# Side-chain changes in a minibinder against a nucleotidyltransferase domain protein

The target was the polymerase beta nucleotidyltransferase domain-containing protein from Candidatus Brocadiales.

Target sequence: MGIDKEKIIEYFQDKKGVVAVYLYGSVVTGKFVMNSDVDIALLTTPYNNLIESQRARIRYQTEISGLIRRDVDLVFLQEAGELLSFQILSRGQVIVETDKRIHRSFRAFRLIKCLDFKFLEDQMKRGMVTAMKEDVIG

Starting minibinder: GEEERNEFVEKTLKQMDRILILFKQLVDDLDDDDEELKAAAEGVMELLSRGFDFVEFLLKRYNLSKEIVETYESQKKEFEEYVKKFQ

The two are predicted to dock like this:
């Protein structure tokens, strides 16, 4: 049994400051079961402070939960840590996008921040050094 | 030894796959007037190209597992597809 994606999309049609809405987690991976929470991530314009963002998060979470009759776990994408951000951005499904430019810019730079390019560069250096040592010693 | 080499390349390919996810998204999101996203895609593409050349060097030098060879080939094919889309 799936979720009512259309109700979530309709809910966000009149919400100012919402740039993008993602579904992620079990809903997207195909492991969704009857008792699963619905994982939602929002990218929004900034709130003035943490109190205002938490009030908005709780309100959205409560209202959507009532609308679709399921438990909802809602996070703000701009406030998510790197591991969760990567999961949402790489494997999540965008169901609402109101500002393509803001959304794409955020996604690109957050993914760049989440990735360890230095690790790959270090692997290449270490592998070459090892090979060179084998050639000299051997 | 051989086990250490397989682990080393496996970790390298795992990180390259994560970076490939970024490259694919940059290419799919690219608009012809977004120079910042285009520059990011070019940088990521160059890094991945160097990574694939590096793994190919290791594959020619060492006897790596069949699984690693298959993973490399799958990733490289997908990368080349997206390079064509980008260019």
């Amino acid at each position: 049994m799936g979720i009512d994606k259309e109700k979530i999309i309709e809910y966000f049609q009149d919400k100012k400051g919402v740039v993008a809405v993602y579904l992620y987690g079990s809903v997207v991976t195909g492991k969704f079961v009857m008792n699963s929470d619905v994982d939602i991530a929002l990218l929004t314009t900034p709130y003035n402070n943490l109190i205002e963002s938490q009030r908005a998060r709780i309100r959205y979470q409560t209202e959507i939960s009532g609308l679709i009759r399921r438990d909802v776990d809602l996070v703000f994408l701009q406030e998510a840590g790197e591991l969760l951000s990567f999961q949402i951005l790489s494997r999540g499904q965008v169901i609402v996008e109101t500002d393509k430019r803001i959304h794409r810019s955020f996604r690109a730079f957050r993914l760049i921040k989440c990735l360890d390019f230095k690790f790959l560069e270090d692997q290449m250096k270490r592998g070459m050094v090892t090979a060179m040592k084998e050639d000299v010693i051997g | 030894g051989e086990e250490e080499r397989n682990e080393f390349v496996e970790k390298t390919l795992k990180q390259m796959d994560r970076i490939l996810i970024l490259f694919k998204q940059l290419v799919d999101d690219l608009d012809d007037d977004d120079e910042e996203l285009k520059a990011a895609a070019e940088g990521v593409m160059e890094l991945l190209s160097r990574g694939f050349d590096f793994v190919e060097f290791l594959l020619k030098r060492y006897n790596l597992s069949k699984e690693i060879v298959e993973t490399y080939e799958s990733q490289k094919k997908e990368f080349e597809e997206y390079v064509k889309k980008f260019q």

All structures and effects on binding here were computed by a prediction model, not measured.

## 1. R18W/D29W

Both changes lay in the binder's first helix. R18 rested against target F86 and L115, while D29 formed a salt bridge with target R107 and a backbone hydrogen bond to R104. Taken together, the changes were predicted to disfavor binding strongly, and the start remained the working design.

W18 traded target L115 for S90, and W29 touched both arginines without the polar bonds. Binder I21 and Q25 also lost contacts. Removing an acid from a basic patch was a plausible cost, although the bulk of either tryptophan could have contributed.

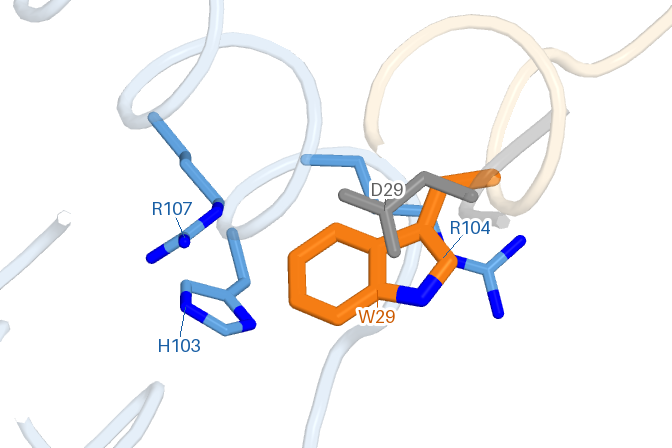
D29W beside target H103, R104 and R107, with the old side chain in gray, the new one in orange and target residues in blue. Dashes in these pictures mark polar contacts in a single prediction; the text counts only contacts that most of the models share.

## 2. R18K

This variant changed only R18, the neighbor of target F86 and L115. The computed verdict was essentially unchanged binding, so arginine stayed.

K18 touched the same residues. Both side chains carry a positive charge on a long hydrocarbon stem, and that stem may have been what these nonpolar partners needed.

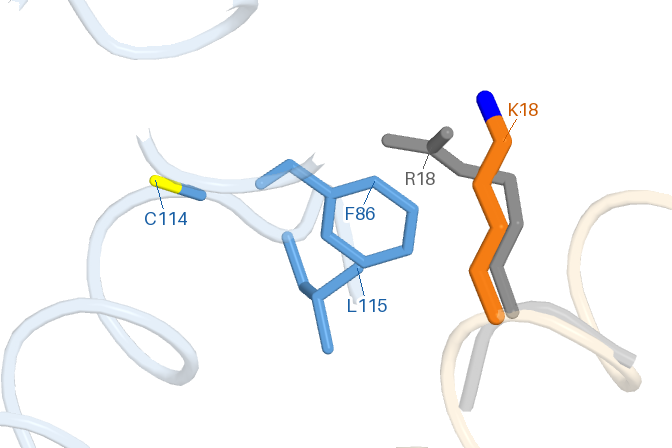
R18K with target F86, C114 and L115.

## 3. D31E

D31, in the loop after the binder's first helix, had no consistent partner on the target. By the model's reckoning, the D31E variant was about as good a binder as the working design, and it was not adopted.

The longer acid reached target R104 to form a salt bridge, while binder L26 lost contact with target A108. These effects may have cancelled, or an exposed salt bridge may simply have been worth little.

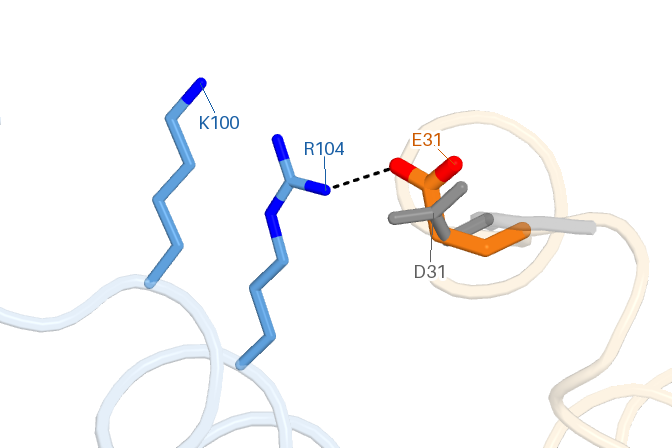
D31E with target K100 and R104.

## 4. F8I/R18I/D29N

In the first helix, F8 lay against target Q123 and G127, with a backbone hydrogen bond to Q123. R18 touched target F86 and L115, and D29 engaged target R104 and R107. As a set, the changes appeared in the prediction to disfavor binding heavily, and they were dropped.

The model could not place this variant reliably, so no new contacts could be read. Losing an aromatic ring, a long side chain or a negative charge could each have mattered.

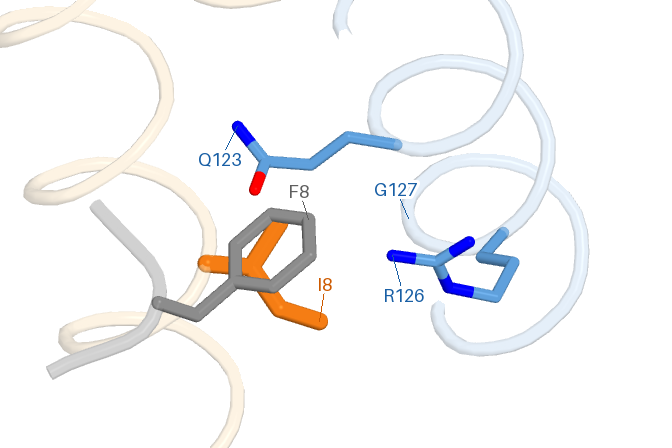
F8I with target Q123, R126 and G127.

## 5. L22A/D31E

L22, in the first helix, sat among target L111, I112, L115 and F117, while loop residue D31 had no regular partner. The predicted verdict was improved binding, and this variant became the working design.

A22 touched only target L115, and E31 again paired with target R104. Binder I19, Q25 and L26 gained contacts with target L115, L111 and I112, respectively, although R18 left target L115 and Q25 lost its hydrogen bond to the backbone of target L89. Since D31E alone had been neutral, the gain probably required L22A. A smaller side chain may have let the surrounding helix settle onto the hydrophobic surface.

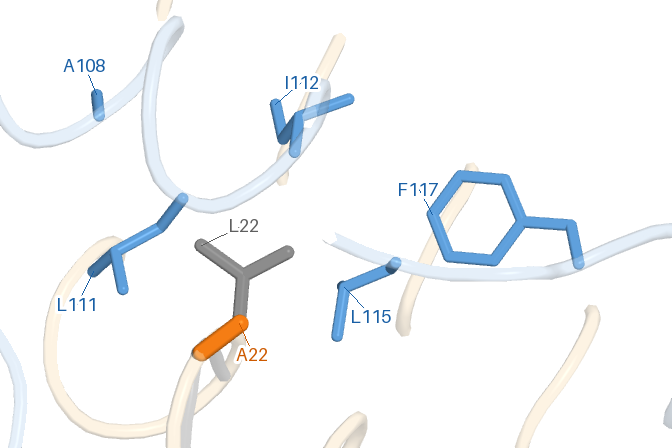
L22A with target A108, L111, I112, L115 and F117.

## 6. K11Y/R61N

K11, in the first helix, only grazed target F119 and Q123. R61, in the second, formed salt bridges with target E134 and D135 and a hydrogen bond to the backbone of A131. The model rated this variant a far weaker binder than the working design, and it was discarded.

Y11 leaned on target F119, but N61 held no lasting contact. Binder F8 and Q15 lost hydrogen bonds, and I19 lost target F117. Short, neutral asparagine seemed a poor substitute beside an acidic patch, though tyrosine may have shared the blame.

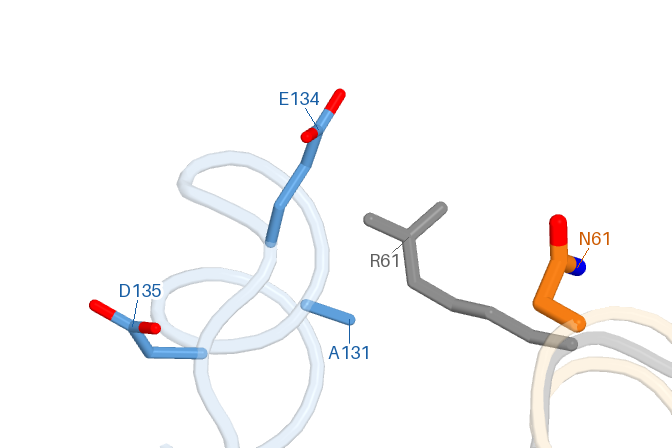
R61N with target A131, E134 and D135.

## 7. F57Y

F57, in the second helix, rested on target M128 and A131. Taken on its own, F57Y appeared binding-neutral in the model, and phenylalanine was retained.

Y57 kept both partners, suggesting that the ring did the work and the added hydroxyl was merely tolerated.

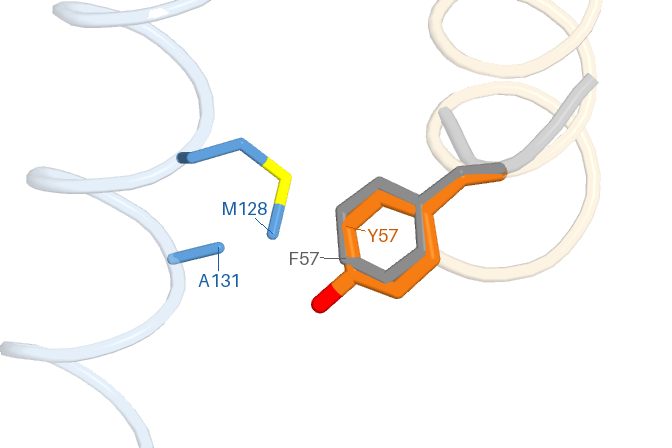
F57Y with target M128 and A131.

## 8. I19G/D34M/R61N

I19, in the first helix, contacted target L115, F117 and L120. Loop residue D34 brushed target R101, and R61 engaged target A131, E134 and D135. The computed verdict was reduced binding, so the working design stood.

G19 kept only a faint contact with target L115, M34 skimmed target R101 and R104, and N61 again lacked a partner. Binder L37 and V44 gained contacts, while A22 lost its own. Both variants carrying R61N had now fared poorly, but glycine also removed hydrophobic surface and tends to destabilize helices, so the cause could not be isolated.

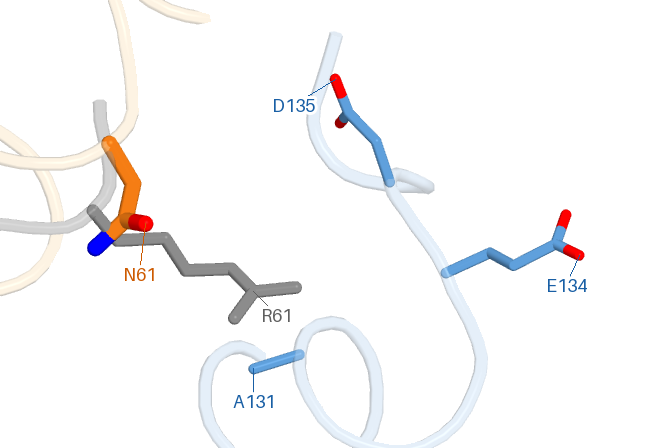
R61N in this variant, with target A131, E134 and D135.

## 9. Q15D

Q15, in the first helix, touched target F119 and hydrogen-bonded to the backbone of D116. By the model's reckoning, the Q15D variant bound about as well as the working design, which was left unchanged.

D15 kept the contact with target F119 but not the hydrogen bond, which therefore probably contributed little.

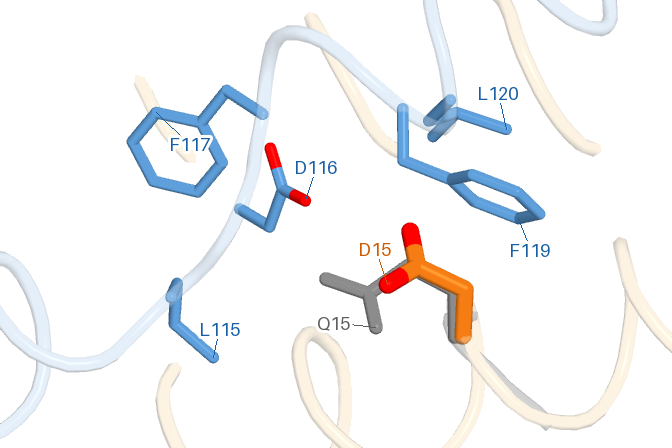
Q15D with target L115, D116, F117, F119 and L120.

## 10. Q25E/F54Q

Q25, in the first helix, lay against target R107 and L111. F54, in the second, covered target Q123, M124, G127 and M128. Together, the changes were predicted to disfavor binding greatly, and neither was kept.

No trustworthy bound arrangement emerged. Glycine leaves room on a helix surface for a flat ring, and methionines make good nonpolar neighbors, so losing F54 was a reasonable suspect. A cost from Q25E could not be excluded.

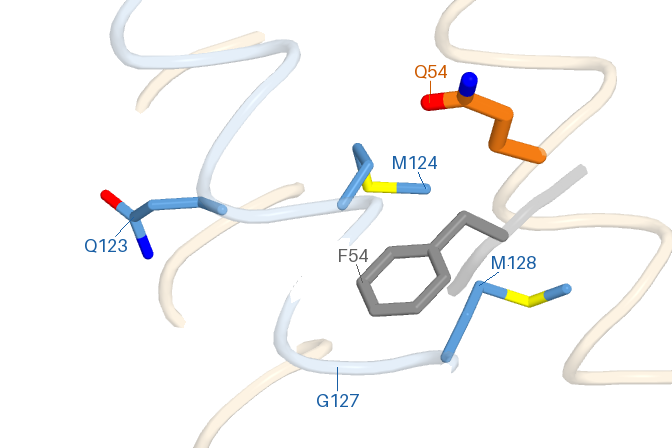
F54Q with target Q123, M124, G127 and M128.

## 11. L26F/V44M

L26, in the first helix, touched target A108 and I112, while V44, in the second, just reached target F117. The modelled verdict was reduced binding, and the pair was set aside.

F26 added target L111, and M44 made fuller contact with target F117. Binder Q25 regained its hydrogen bond to target L89 and L47 reached target E121, but A22 lost target L115 and Q25 lost target R107. These mixed shifts did not clearly explain the decline.

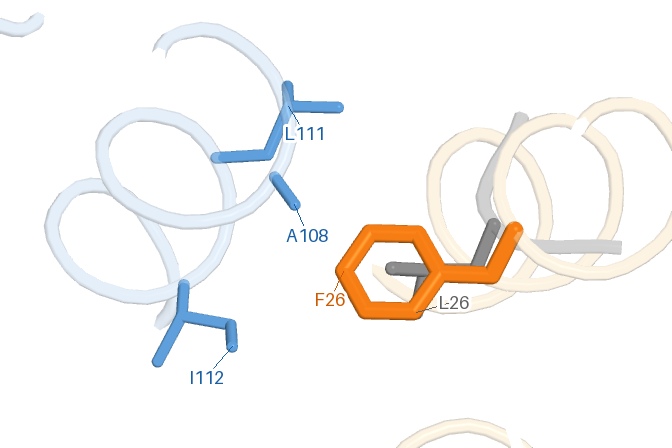
L26F with target A108, L111 and I112.

## 12. I19F

Binder I19 faced the hydrophobic cluster of target L115, F117 and L120. Taken on its own, I19F appeared to favor binding in the prediction, and it joined the working design.

F19 kept those partners and added target D116, while binder L47 reached target E121. The gain came even though binder F8 and Q15 lost hydrogen bonds and F54 lost target Q123. The broad ring probably filled the space beside this target loop better than isoleucine had.

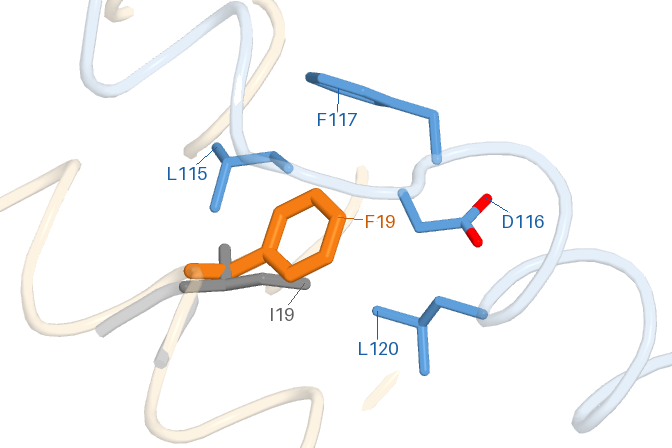
I19F with target L115, D116, F117 and L120.

## 13. D29N/F54K/F57L

In the working design, D29 formed salt bridges with target R104 and R107. F54 touched target M124 and G127, and F57 touched target M128 and A131. The model judged this variant a much weaker binder, and it was not carried forward.

N29 scarcely reached the arginines, K54 lay against target M124 and M128, and L57 shifted to target M132. Contacts along the binder's first helix also rearranged, with M16 losing target L120. Neutralizing the acid and removing both rings probably weakened separate parts of the interface at once.

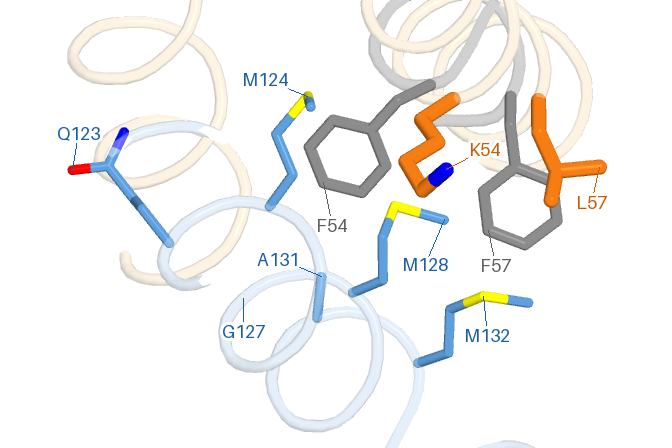
F54K and F57L with target Q123, M124, G127, M128, A131 and M132.

## 14. F19M/F57I

Binder F19 contacted target L115, D116, F117 and L120, and F57 covered target M128 and A131. The predicted verdict was reduced binding, so both phenylalanines stayed.

M19 kept the hydrophobic partners but lost target D116, and I57 only grazed target M128. Binder F8 and F54 recovered interactions with target Q123, evidently without compensating. The result fitted a preference for rings at one or both positions.

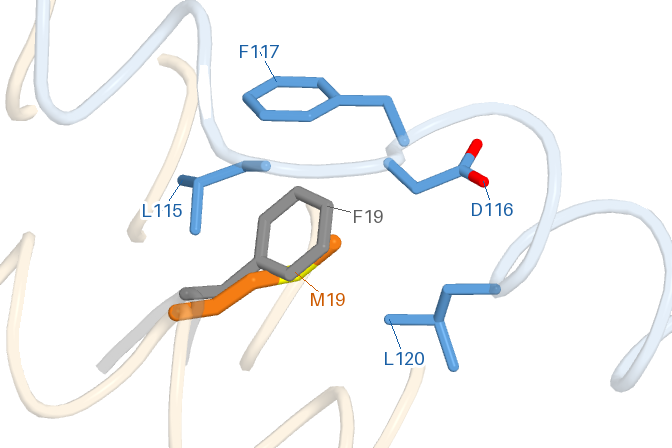
F19M with target L115, D116, F117 and L120.

## 15. R5K/Y62H

R5, early in the first helix, formed a salt bridge with target E134. Y62, in the loop after the second helix, hydrogen-bonded to the same glutamate. By the model's reckoning, the variant roughly matched the working design, and it was not adopted.

K5 preserved the salt bridge, H62 made only slight contact, and binder R61 no longer rested against target A131. The tyrosine's hydrogen bond seemed dispensable, perhaps because charge pairing persisted.

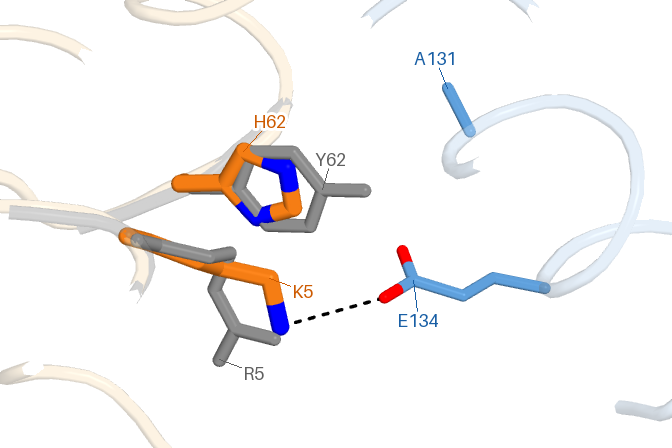
Y62H and R5K with target A131 and E134.

## 16. F8Y/A22E/R50H

F8 lay against target Q123 and G127, and A22 against target L115. R50, in the second helix, touched target M124 and formed a salt bridge with E121. In combination, the changes were predicted to disfavor binding severely, and they were rejected.

The model found no dependable placement for the binder. Glutamate at position 22 would have faced a hydrophobic patch, tyrosine's hydroxyl might have crowded the target helix, and histidine might not have sustained the salt bridge. None of these possibilities was tested separately.

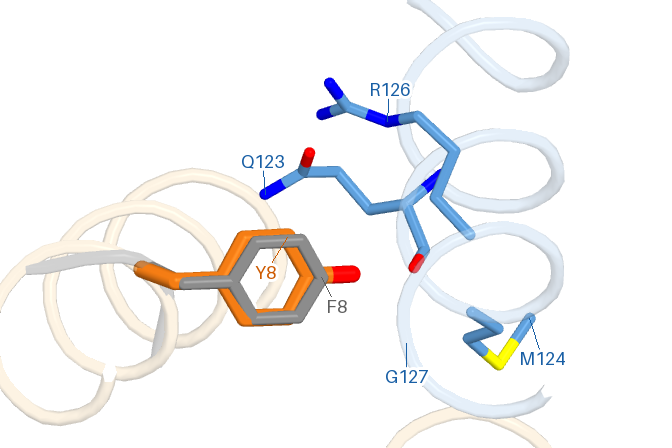
F8Y, laid onto the earlier design's pose, with target Q123, M124, R126 and G127.

## 17. K11A/D34M/A40L

K11 lightly touched target Q123, and loop residue D34 had no stable contact. A40, in the second helix, just reached target I112. The computed verdict was improved binding, and this variant became the working design.

L40 nestled against target A108, F109 and I112, M34 met target R101, and A11 stayed peripheral. Binder E31 gained a salt bridge with target K100, L37 reached target R104 and F8 regained its backbone hydrogen bond, while L26 lost target I112. Leucine filling unused hydrophobic space was an attractive explanation, but no variant isolated it.

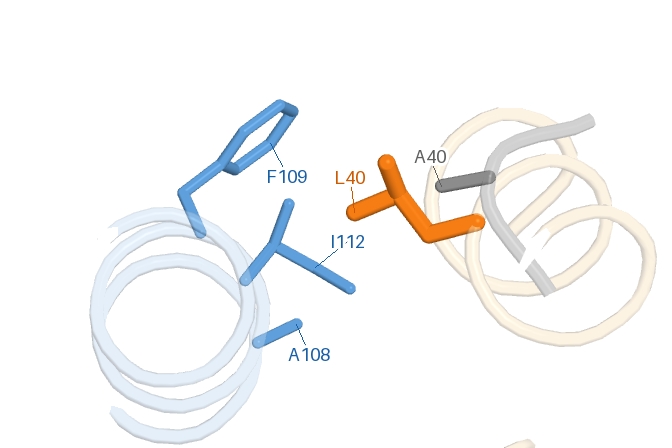
A40L with target A108, F109 and I112.

## The final design and what the predictions favored

The best design carried K11A/I19F/L22A/D31E/D34M/A40L. It was predicted to bind far better than the start, with a confidently modelled interface.

Final sequence: GEEERNEFVEATLKQMDRFLIAFKQLVDDLEDDMEELKALAEGVMELLSRGFDFVEFLLKRYNLSKEIVETYESQKKEFEEYVKKFQ

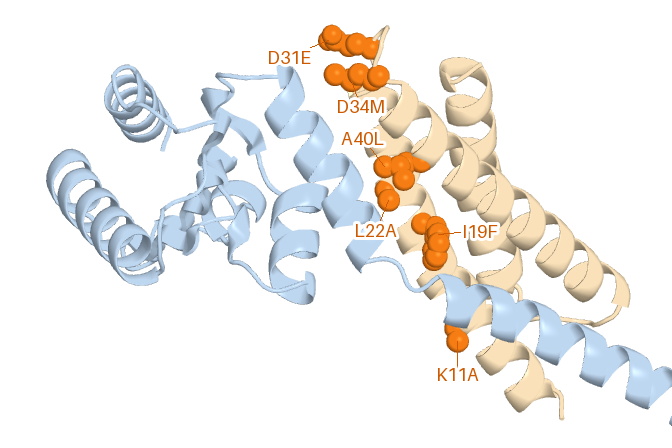
The whole final complex, with the target in pale blue, the binder in pale orange and side chains that differ from the start as orange spheres.

At the center, the predictions favored nonpolar side chains sized to fit the target surface from A108 to L120. That meant phenylalanine at binder position 19, the only change to help on its own, and a small alanine at 22, with leucines at 26 and 47. Leucine at 40 belonged to a favorable set with A11 and M34. Along target Q123 to A131, the favored designs kept aromatic rings at binder positions 8, 54 and 57, with tyrosine also acceptable at 57.

At the ends, the predictions favored complementary charges: an acid at binder position 29, accompanied by E31, facing target K100, R104 and R107, and arginine at 61 facing target E134 and D135. Binder positions 5 and 18 tolerated lysine, 15 tolerated aspartate and 62 tolerated histidine.

The predictions argued against neutralizing binder D29 or R61, placing polar side chains at 22 or 54, giving up the aromatic rings, and adding bulky residues at 18 and 29 or at 26 and 44. Those warnings all came from combined changes, so they applied more firmly to the combinations than to any single position.